Comparing nanobody variants against a DUF1905 protein

The target is a DUF1905 domain-containing protein from Actinomycetota.

Target sequence: MEHEFEFDAQLRLWDARKSDSWTFADLPTSVADEIADLAEGVARGFGSVRVEVTIGTSTWRTSIFPGATTYVLPVKAAVRRAQGVEAGDVARVRLGLVDV

Starting nanobody, numbered sequentially rather than by an antibody scheme: DVQLVESGGGLVQPGGSLRLSCAASGFTDLIFAEGWFRQAPGKEREFIGAIRVIGGYRFYAVSEWGRFTISRDNSKNTLYLQMNSLRPEDTAVYYCAALVYNDNPDEDFSEYWGQGTLVTVSS

Every structure and binding outcome here comes from computation, not from experiment.

Q: Is predicted binding to the target worse or better with I54G, in the binder's CDR2?

A: Neither; it is about the same as for the starting nanobody, our first baseline. The binder's Ile54 rests against target Trp14 and Trp22. Glycine gives up that packing and makes a backbone hydrogen bond to Trp14, while binder Phe59 loses touch with target Gly47 and Pro66. The new bond may offset the losses, or the isoleucine may simply contribute little. The baseline stays.

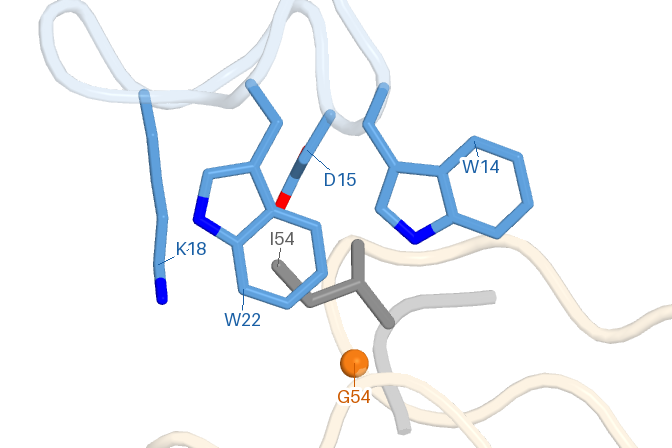
I54G beside target Trp14, Asp15, Lys18 and Trp22, with the old side chain in gray, the new residue in orange and the target in blue. Dashes in these pictures mark polar contacts in a single prediction; only those that persist from model to model count as bonds in the text.

Q: What does A97L, in CDR3, do to the modelled strength of the complex?

A: It weakens it. The binder's Ala97 sits against target Phe46, and with leucine there the design has no reliable predicted pose. A likely reading is that this space fits a methyl group but not a longer, branched side chain. Alanine stays.

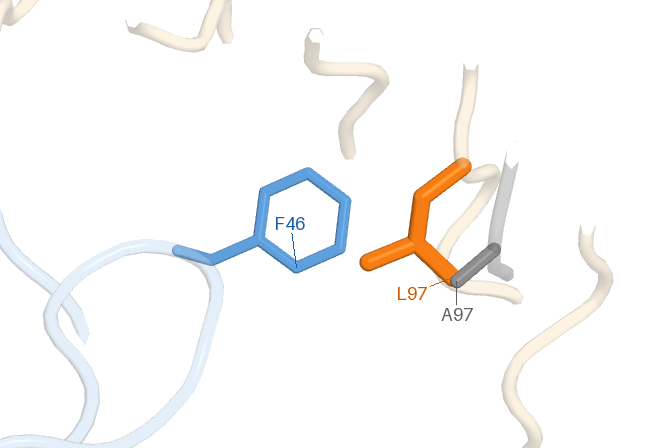
The A97L replacement next to target Phe46.

Q: Briefly: I54L, in CDR2, and predicted binding?

A: No real effect. Leucine keeps the isoleucine's contact with target Trp14 and trades target Trp22 for Ala16. Since glycine and leucine both do about as well as isoleucine, the exact shape of this binder side chain seems to matter little. The baseline keeps Ile54.

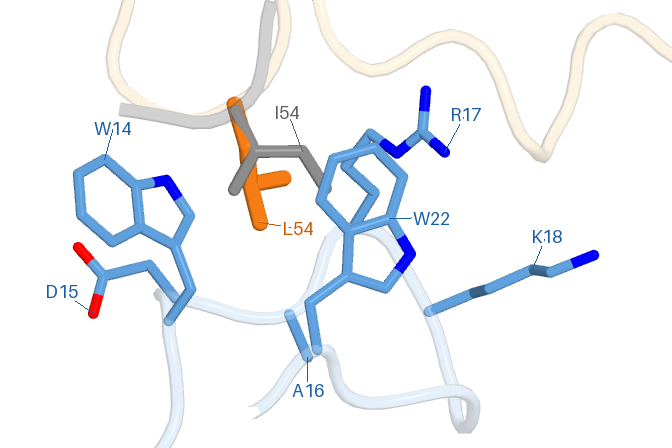
I54L with target Trp14 through Lys18 and Trp22.

Q: Is the binder expected to do worse or better with I31A, in CDR1?

A: Better. The binder's Ile31 only grazes target Trp22, and alanine makes no lasting contact at all. Elsewhere, binder Arg52 gains a hydrogen bond to the backbone of target Pro66. Trimming a bulky side chain that does little may let the neighboring loops settle more favorably, so the benefit looks indirect. I31A joins the baseline.

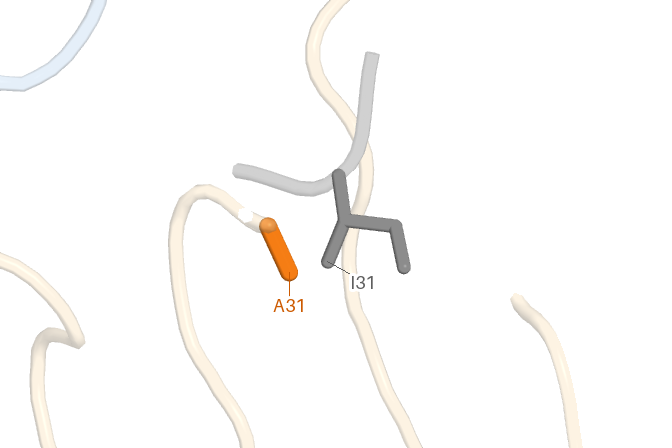
The I31A replacement, with no target residue near enough to draw.

Q: What does G35F, in CDR1, do to the predicted strength of the complex?

A: It weakens it greatly. The binder's Gly35 lies just within reach of target Phe46, and the phenylalanine design finds no convincing way to dock. Glycine has no side chain, so its value here may be the room it leaves for the target's ring. A second ring would compete for that room. Glycine stays.

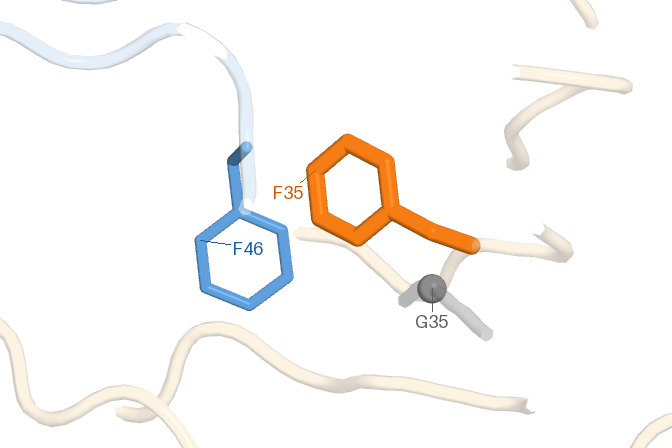
G35F alongside target Phe46.

Q: Briefly: F109A, in CDR3, and modelled binding?

A: It impairs it severely. The binder's Phe109 lies against target Phe65 and Pro74, a nonpolar patch well suited to an aromatic ring. With alanine, no dependable pose emerges. A methyl group is probably too small to cover the patch, and the ring may also help support CDR3 itself. The baseline keeps Phe109.

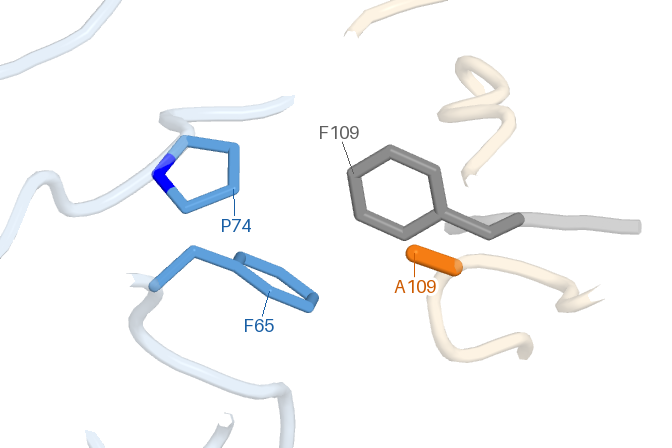
F109A with target Phe65 and Pro74.

Q: Is computed binding worse or better with L99W, in CDR3?

A: Far worse. The binder's Leu99 touches both Phe46 and Phe65 of the target, whereas the tryptophan design cannot be placed with confidence. Tryptophan is hydrophobic too, but its rigid double ring is probably too large for a spot bounded by these phenylalanines. Leucine stays.

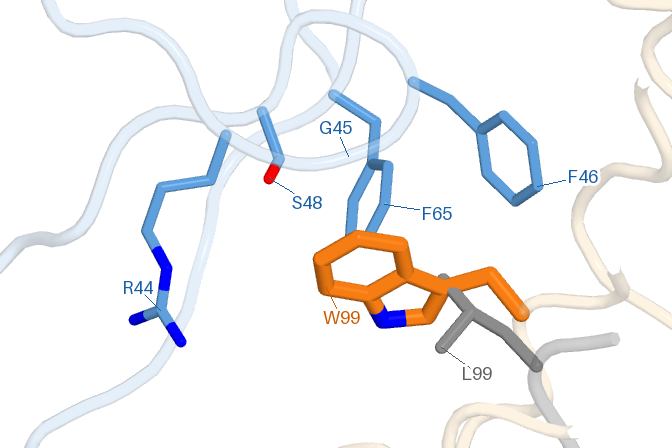
L99W among target Arg44, Gly45, Phe46, Ser48 and Phe65.

Q: What is D103F, in CDR3, expected to do to the strength of the complex?

A: Weaken it. The binder's Asp103 contacts target Ala77, while phenylalanine goes to target Trp22 instead. Binder Glu107 picks up contacts with target Lys76 and Ala77, including a hydrogen bond to the latter's backbone, and binder Asp108 loses its hydrogen bond to target Thr62. The nonpolar ring seems to draw the loop into a less favorable arrangement. Aspartate stays.

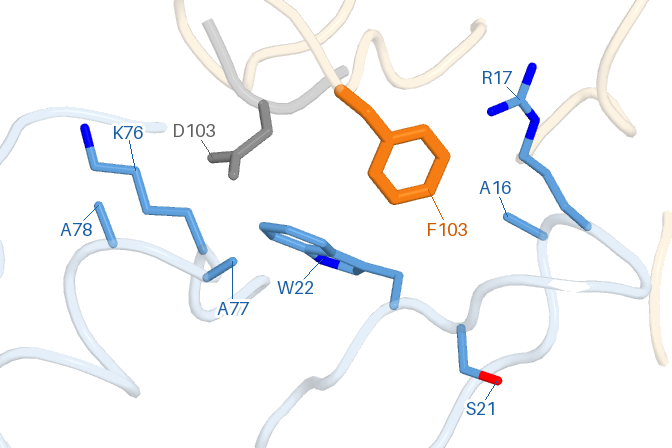
D103F with nearby target residues, including Trp22, Lys76, Ala77 and Ala78.

Q: Briefly: D29T, in CDR1, and predicted binding?

A: No notable effect. The binder's Asp29 forms a salt bridge with target Arg17 but also sits near the like charge of target Asp20. Threonine has no steady contact with the target, and the hydrogen bond from binder Arg52 to target Pro66 disappears too. Removing an attraction and a repulsion together may roughly cancel out. The baseline is unchanged.

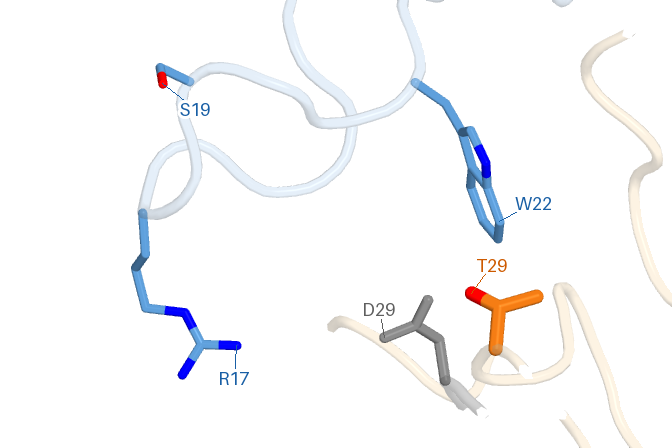
D29T near target Arg17, Ser19 and Trp22.

Q: Is modelled binding worse or better with R52Y, in CDR2?

A: Far better. The binder's Arg52 leans on target Trp14 and hydrogen bonds to the backbone of target Pro66. Tyrosine does both and also packs against the proline. A flat, fairly rigid ring with a hydroxyl at its tip plausibly suits these nonpolar neighbors better than a flexible, charged chain does, while still satisfying the backbone. R52Y joins I31A in the baseline.

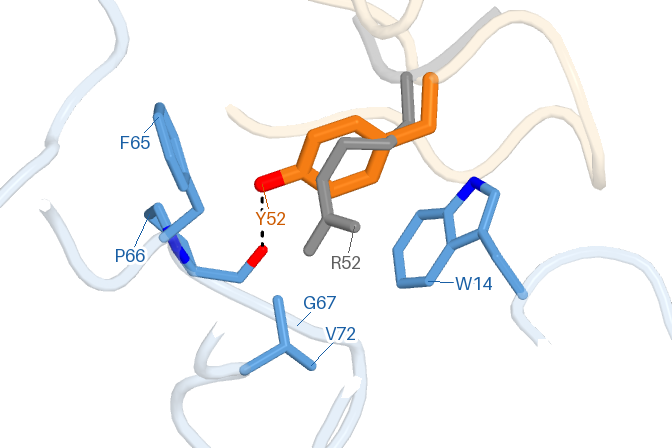
R52Y with target Trp14, Phe65, Pro66, Gly67 and Val72.

Q: What does V100T, in CDR3, do to the computed strength of the complex?

A: It strengthens it. Neither valine nor threonine makes a persistent target contact at this position, but their neighbors change. Binder Tyr101 gains a backbone hydrogen bond to target Trp22, and binder Asn104 now touches target Ala77 and hydrogen bonds to target Arg81. Meanwhile binder Asp103 loses contacts with Ala77. Threonine is close to valine in shape but more polar, and it may favor a slightly different loop conformation. V100T is carried forward.

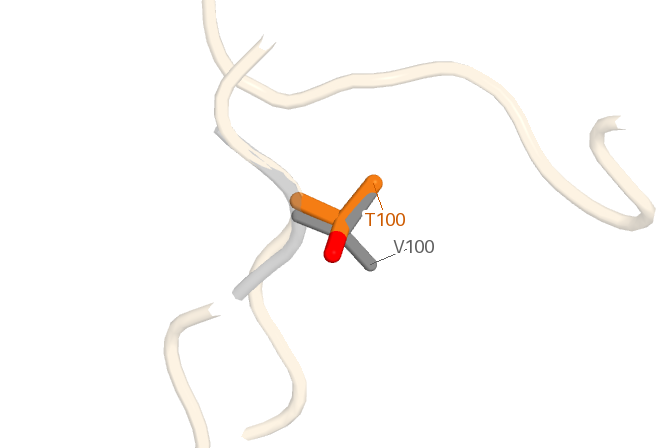
The V100T replacement, with no target residue close enough to show.

Q: Briefly: E107W, in CDR3, and expected binding?

A: It impairs it badly. The binder's Glu107 hydrogen bonds to target Thr62 and lies along target Lys76. Tryptophan presses against target Arg61 and Thr62 without that bond. Binder Tyr52 gains a contact with target Phe65, but binder Phe47, Tyr101 and Asp103 lose theirs with target Gly47, Phe24 and Lys76, respectively. This polar, positively charged area appears to suit a carboxylate much better than a large ring. Glutamate stays.

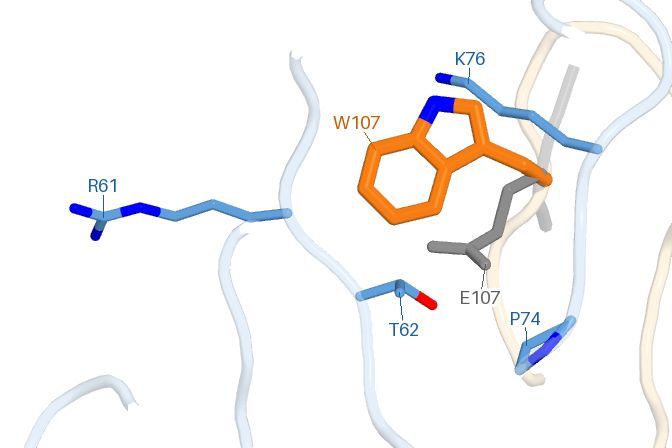
E107W with target Arg61, Thr62, Pro74 and Lys76.

Q: Is predicted binding worse or better with F32L, in CDR1?

A: Much worse. The binder's Phe32 nestles among target Trp14, Trp22, Phe24 and Phe65, and leucine reaches only Trp22 and Phe65. Binder Tyr101 also parts from target Phe24, and binder Phe109 from target Pro74, although binder Phe59 gains target Gly47. Being hydrophobic is apparently not enough here: the aromatic cluster seems to need the breadth of a ring. Phe32 stays.

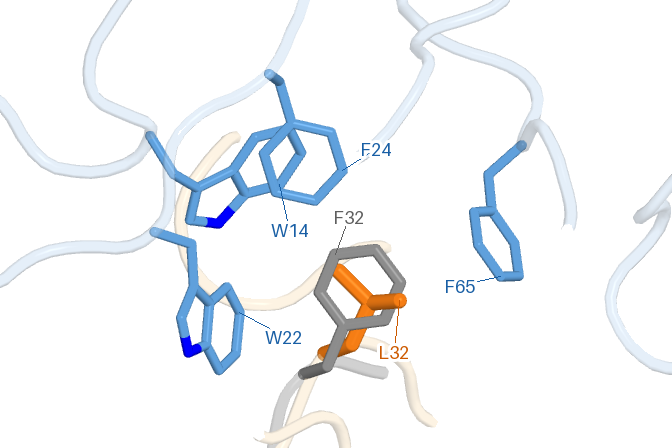
F32L among target Trp14, Trp22, Phe24 and Phe65.

Q: What does G35W, in CDR1, do to the modelled strength of the complex?

A: It weakens it sharply. Where the binder's Gly35 just brushes target Phe46, tryptophan leaves the design without a trustworthy pose. This matches the phenylalanine result and supports the idea that the target's ring needs open space here. A residue with hardly any contact can still be hard to replace. The baseline keeps glycine.

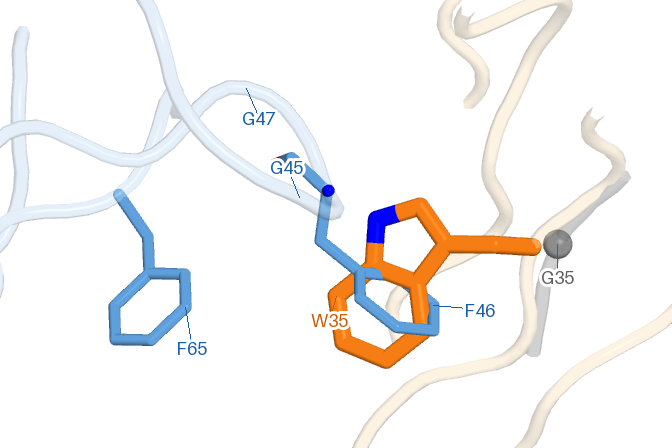
G35W laid onto the earlier design's pose, with target Gly45, Phe46, Gly47 and Phe65.

Q: Briefly: D103M, in CDR3, and computed binding?

A: It impairs it greatly. In the current baseline's model, binder Asp103 touches target Lys76, shares a backbone hydrogen bond with target Ala77 and forms a salt bridge with target Arg80. Methionine abandons all of these for target Trp22. Binder Asn104 loses target Ala77 and Arg81, and binder Tyr101 loses target Phe24, while binder Glu107 takes up contact with Ala77. As with phenylalanine, a nonpolar side chain seems to pull the loop out of its preferred arrangement. Aspartate stays.

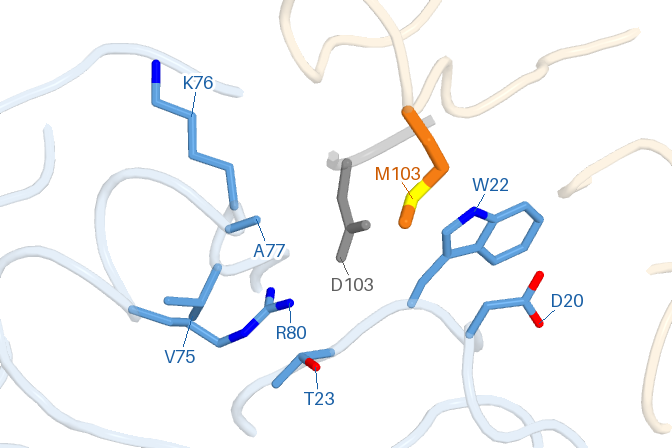
D103M with surrounding target residues, including Trp22, Lys76, Ala77 and Arg80.

Q: Is binding expected to be worse or better with Y57K, in CDR2?

A: Far worse. The binder's Tyr57 lies over target Gly67 and Ala68 and hydrogen bonds to the glycine's backbone, whereas lysine holds no steady contact. Binder Tyr52 shifts from target Trp14 toward Phe46 and Phe65, binder Phe32 also loses Trp14, and binder Ala50 loses Phe46. A flexible, charged chain probably cannot cover this small, uncharged stretch of loop the way a ring does. Tyrosine stays.

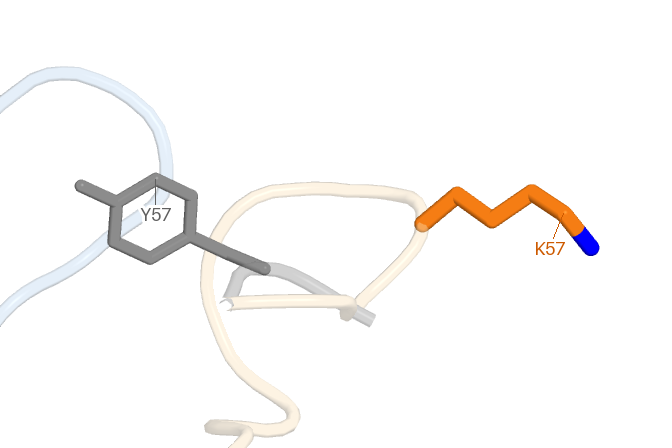
Y57K with the old binder laid onto the new pose and no target residue near enough to draw.

Q: What does Y57F, in CDR2, do to the predicted strength of the complex?

A: Nothing notable. Phenylalanine still covers target Gly67 and Ala68, and only the hydrogen bond is lost. Set beside the lysine design, this suggests that the ring does most of the work at binder position 57 and the hydroxyl is dispensable. The baseline keeps Tyr57.

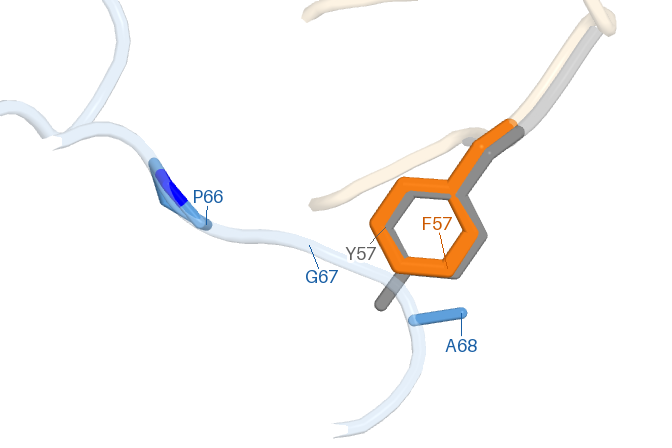
Y57F beside target Pro66, Gly67 and Ala68.

Q: Briefly: D103E, in CDR3, and modelled binding?

A: No appreciable effect. Glutamate preserves the aspartate's contact with target Lys76, its backbone bond with Ala77 and its salt bridge with Arg80. It also reaches target Trp22 and hydrogen bonds to the backbone of target Thr23, with no clear benefit. Touching Trp22 is therefore unlikely to be what hurts phenylalanine and methionine here; losing the acidic group is the better explanation. Asp103 stays.

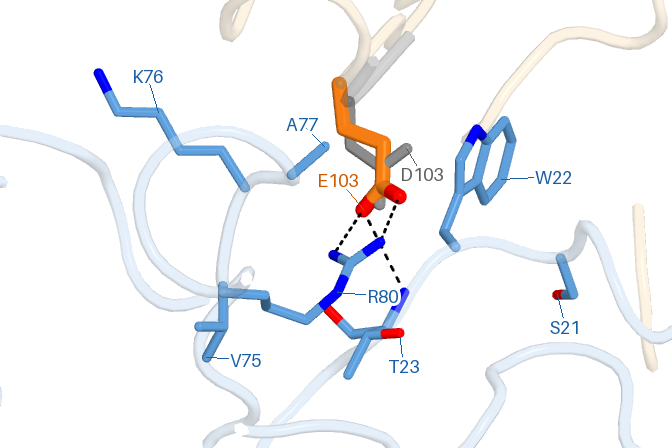
D103E with target Ser21 through Thr23, Val75 through Ala77, and Arg80.

The best design of the series carries I31A, R52Y and V100T. It is predicted to bind far better than the starting nanobody, and its interface is modelled with confidence.

Its sequence: DVQLVESGGGLVQPGGSLRLSCAASGFTDLAFAEGWFRQAPGKEREFIGAIYVIGGYRFYAVSEWGRFTISRDNSKNTLYLQMNSLRPEDTAVYYCAALTYNDNPDEDFSEYWGQGTLVTVSS

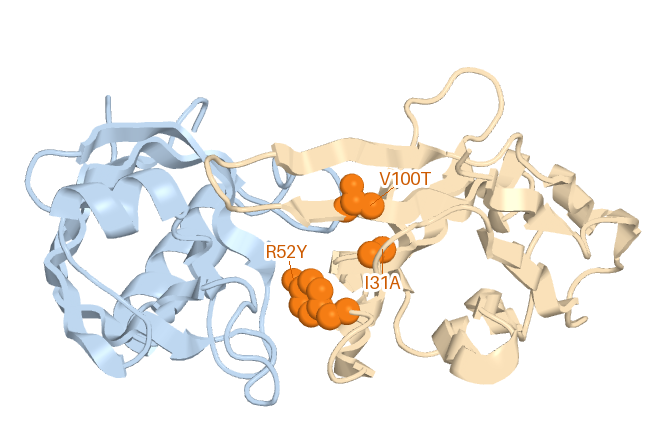
The whole final complex, with the target in pale blue, the binder in pale orange and the side chains that differ from the start as orange spheres.

So what does this target want from a binder? The predictions first favor a nonpolar pocket with room for target Phe46. The binder lines it with Ala33, Ala50, Phe59, Ala97 and Leu99, along with framework Phe37 and Phe47. Gly35 and Ala97 are best left small, and Leu99 medium-sized: every enlargement tried at those positions leaves the design without a reliable pose.

Around that pocket, the predictions favor aromatic rings. Binder Phe32 spans target Trp14, Trp22, Phe24 and Phe65, and binder Phe109 covers target Phe65 and Pro74. Tyrosine at binder position 52, against target Trp14 and Pro66, gives the largest predicted gain, while either tyrosine or phenylalanine serves at position 57, over target Gly67 and Ala68.

Toward target Thr62, Lys76, Arg80 and Arg81, the models favor a polar, acidic CDR3. That means aspartate or glutamate at binder position 103 and glutamate at 107, with binder Asn104, Pro105 and Asp106 making further contacts that no replacement tests. Alanine at binder position 31 and threonine at 100 appear to help indirectly, and positions 29 and 54 tolerate the replacements tried. The predictions argue against crowding the pocket for target Phe46, removing the binder's rings at 32, 57 or 109, and trading its acids at 103 or 107 for large hydrophobic side chains.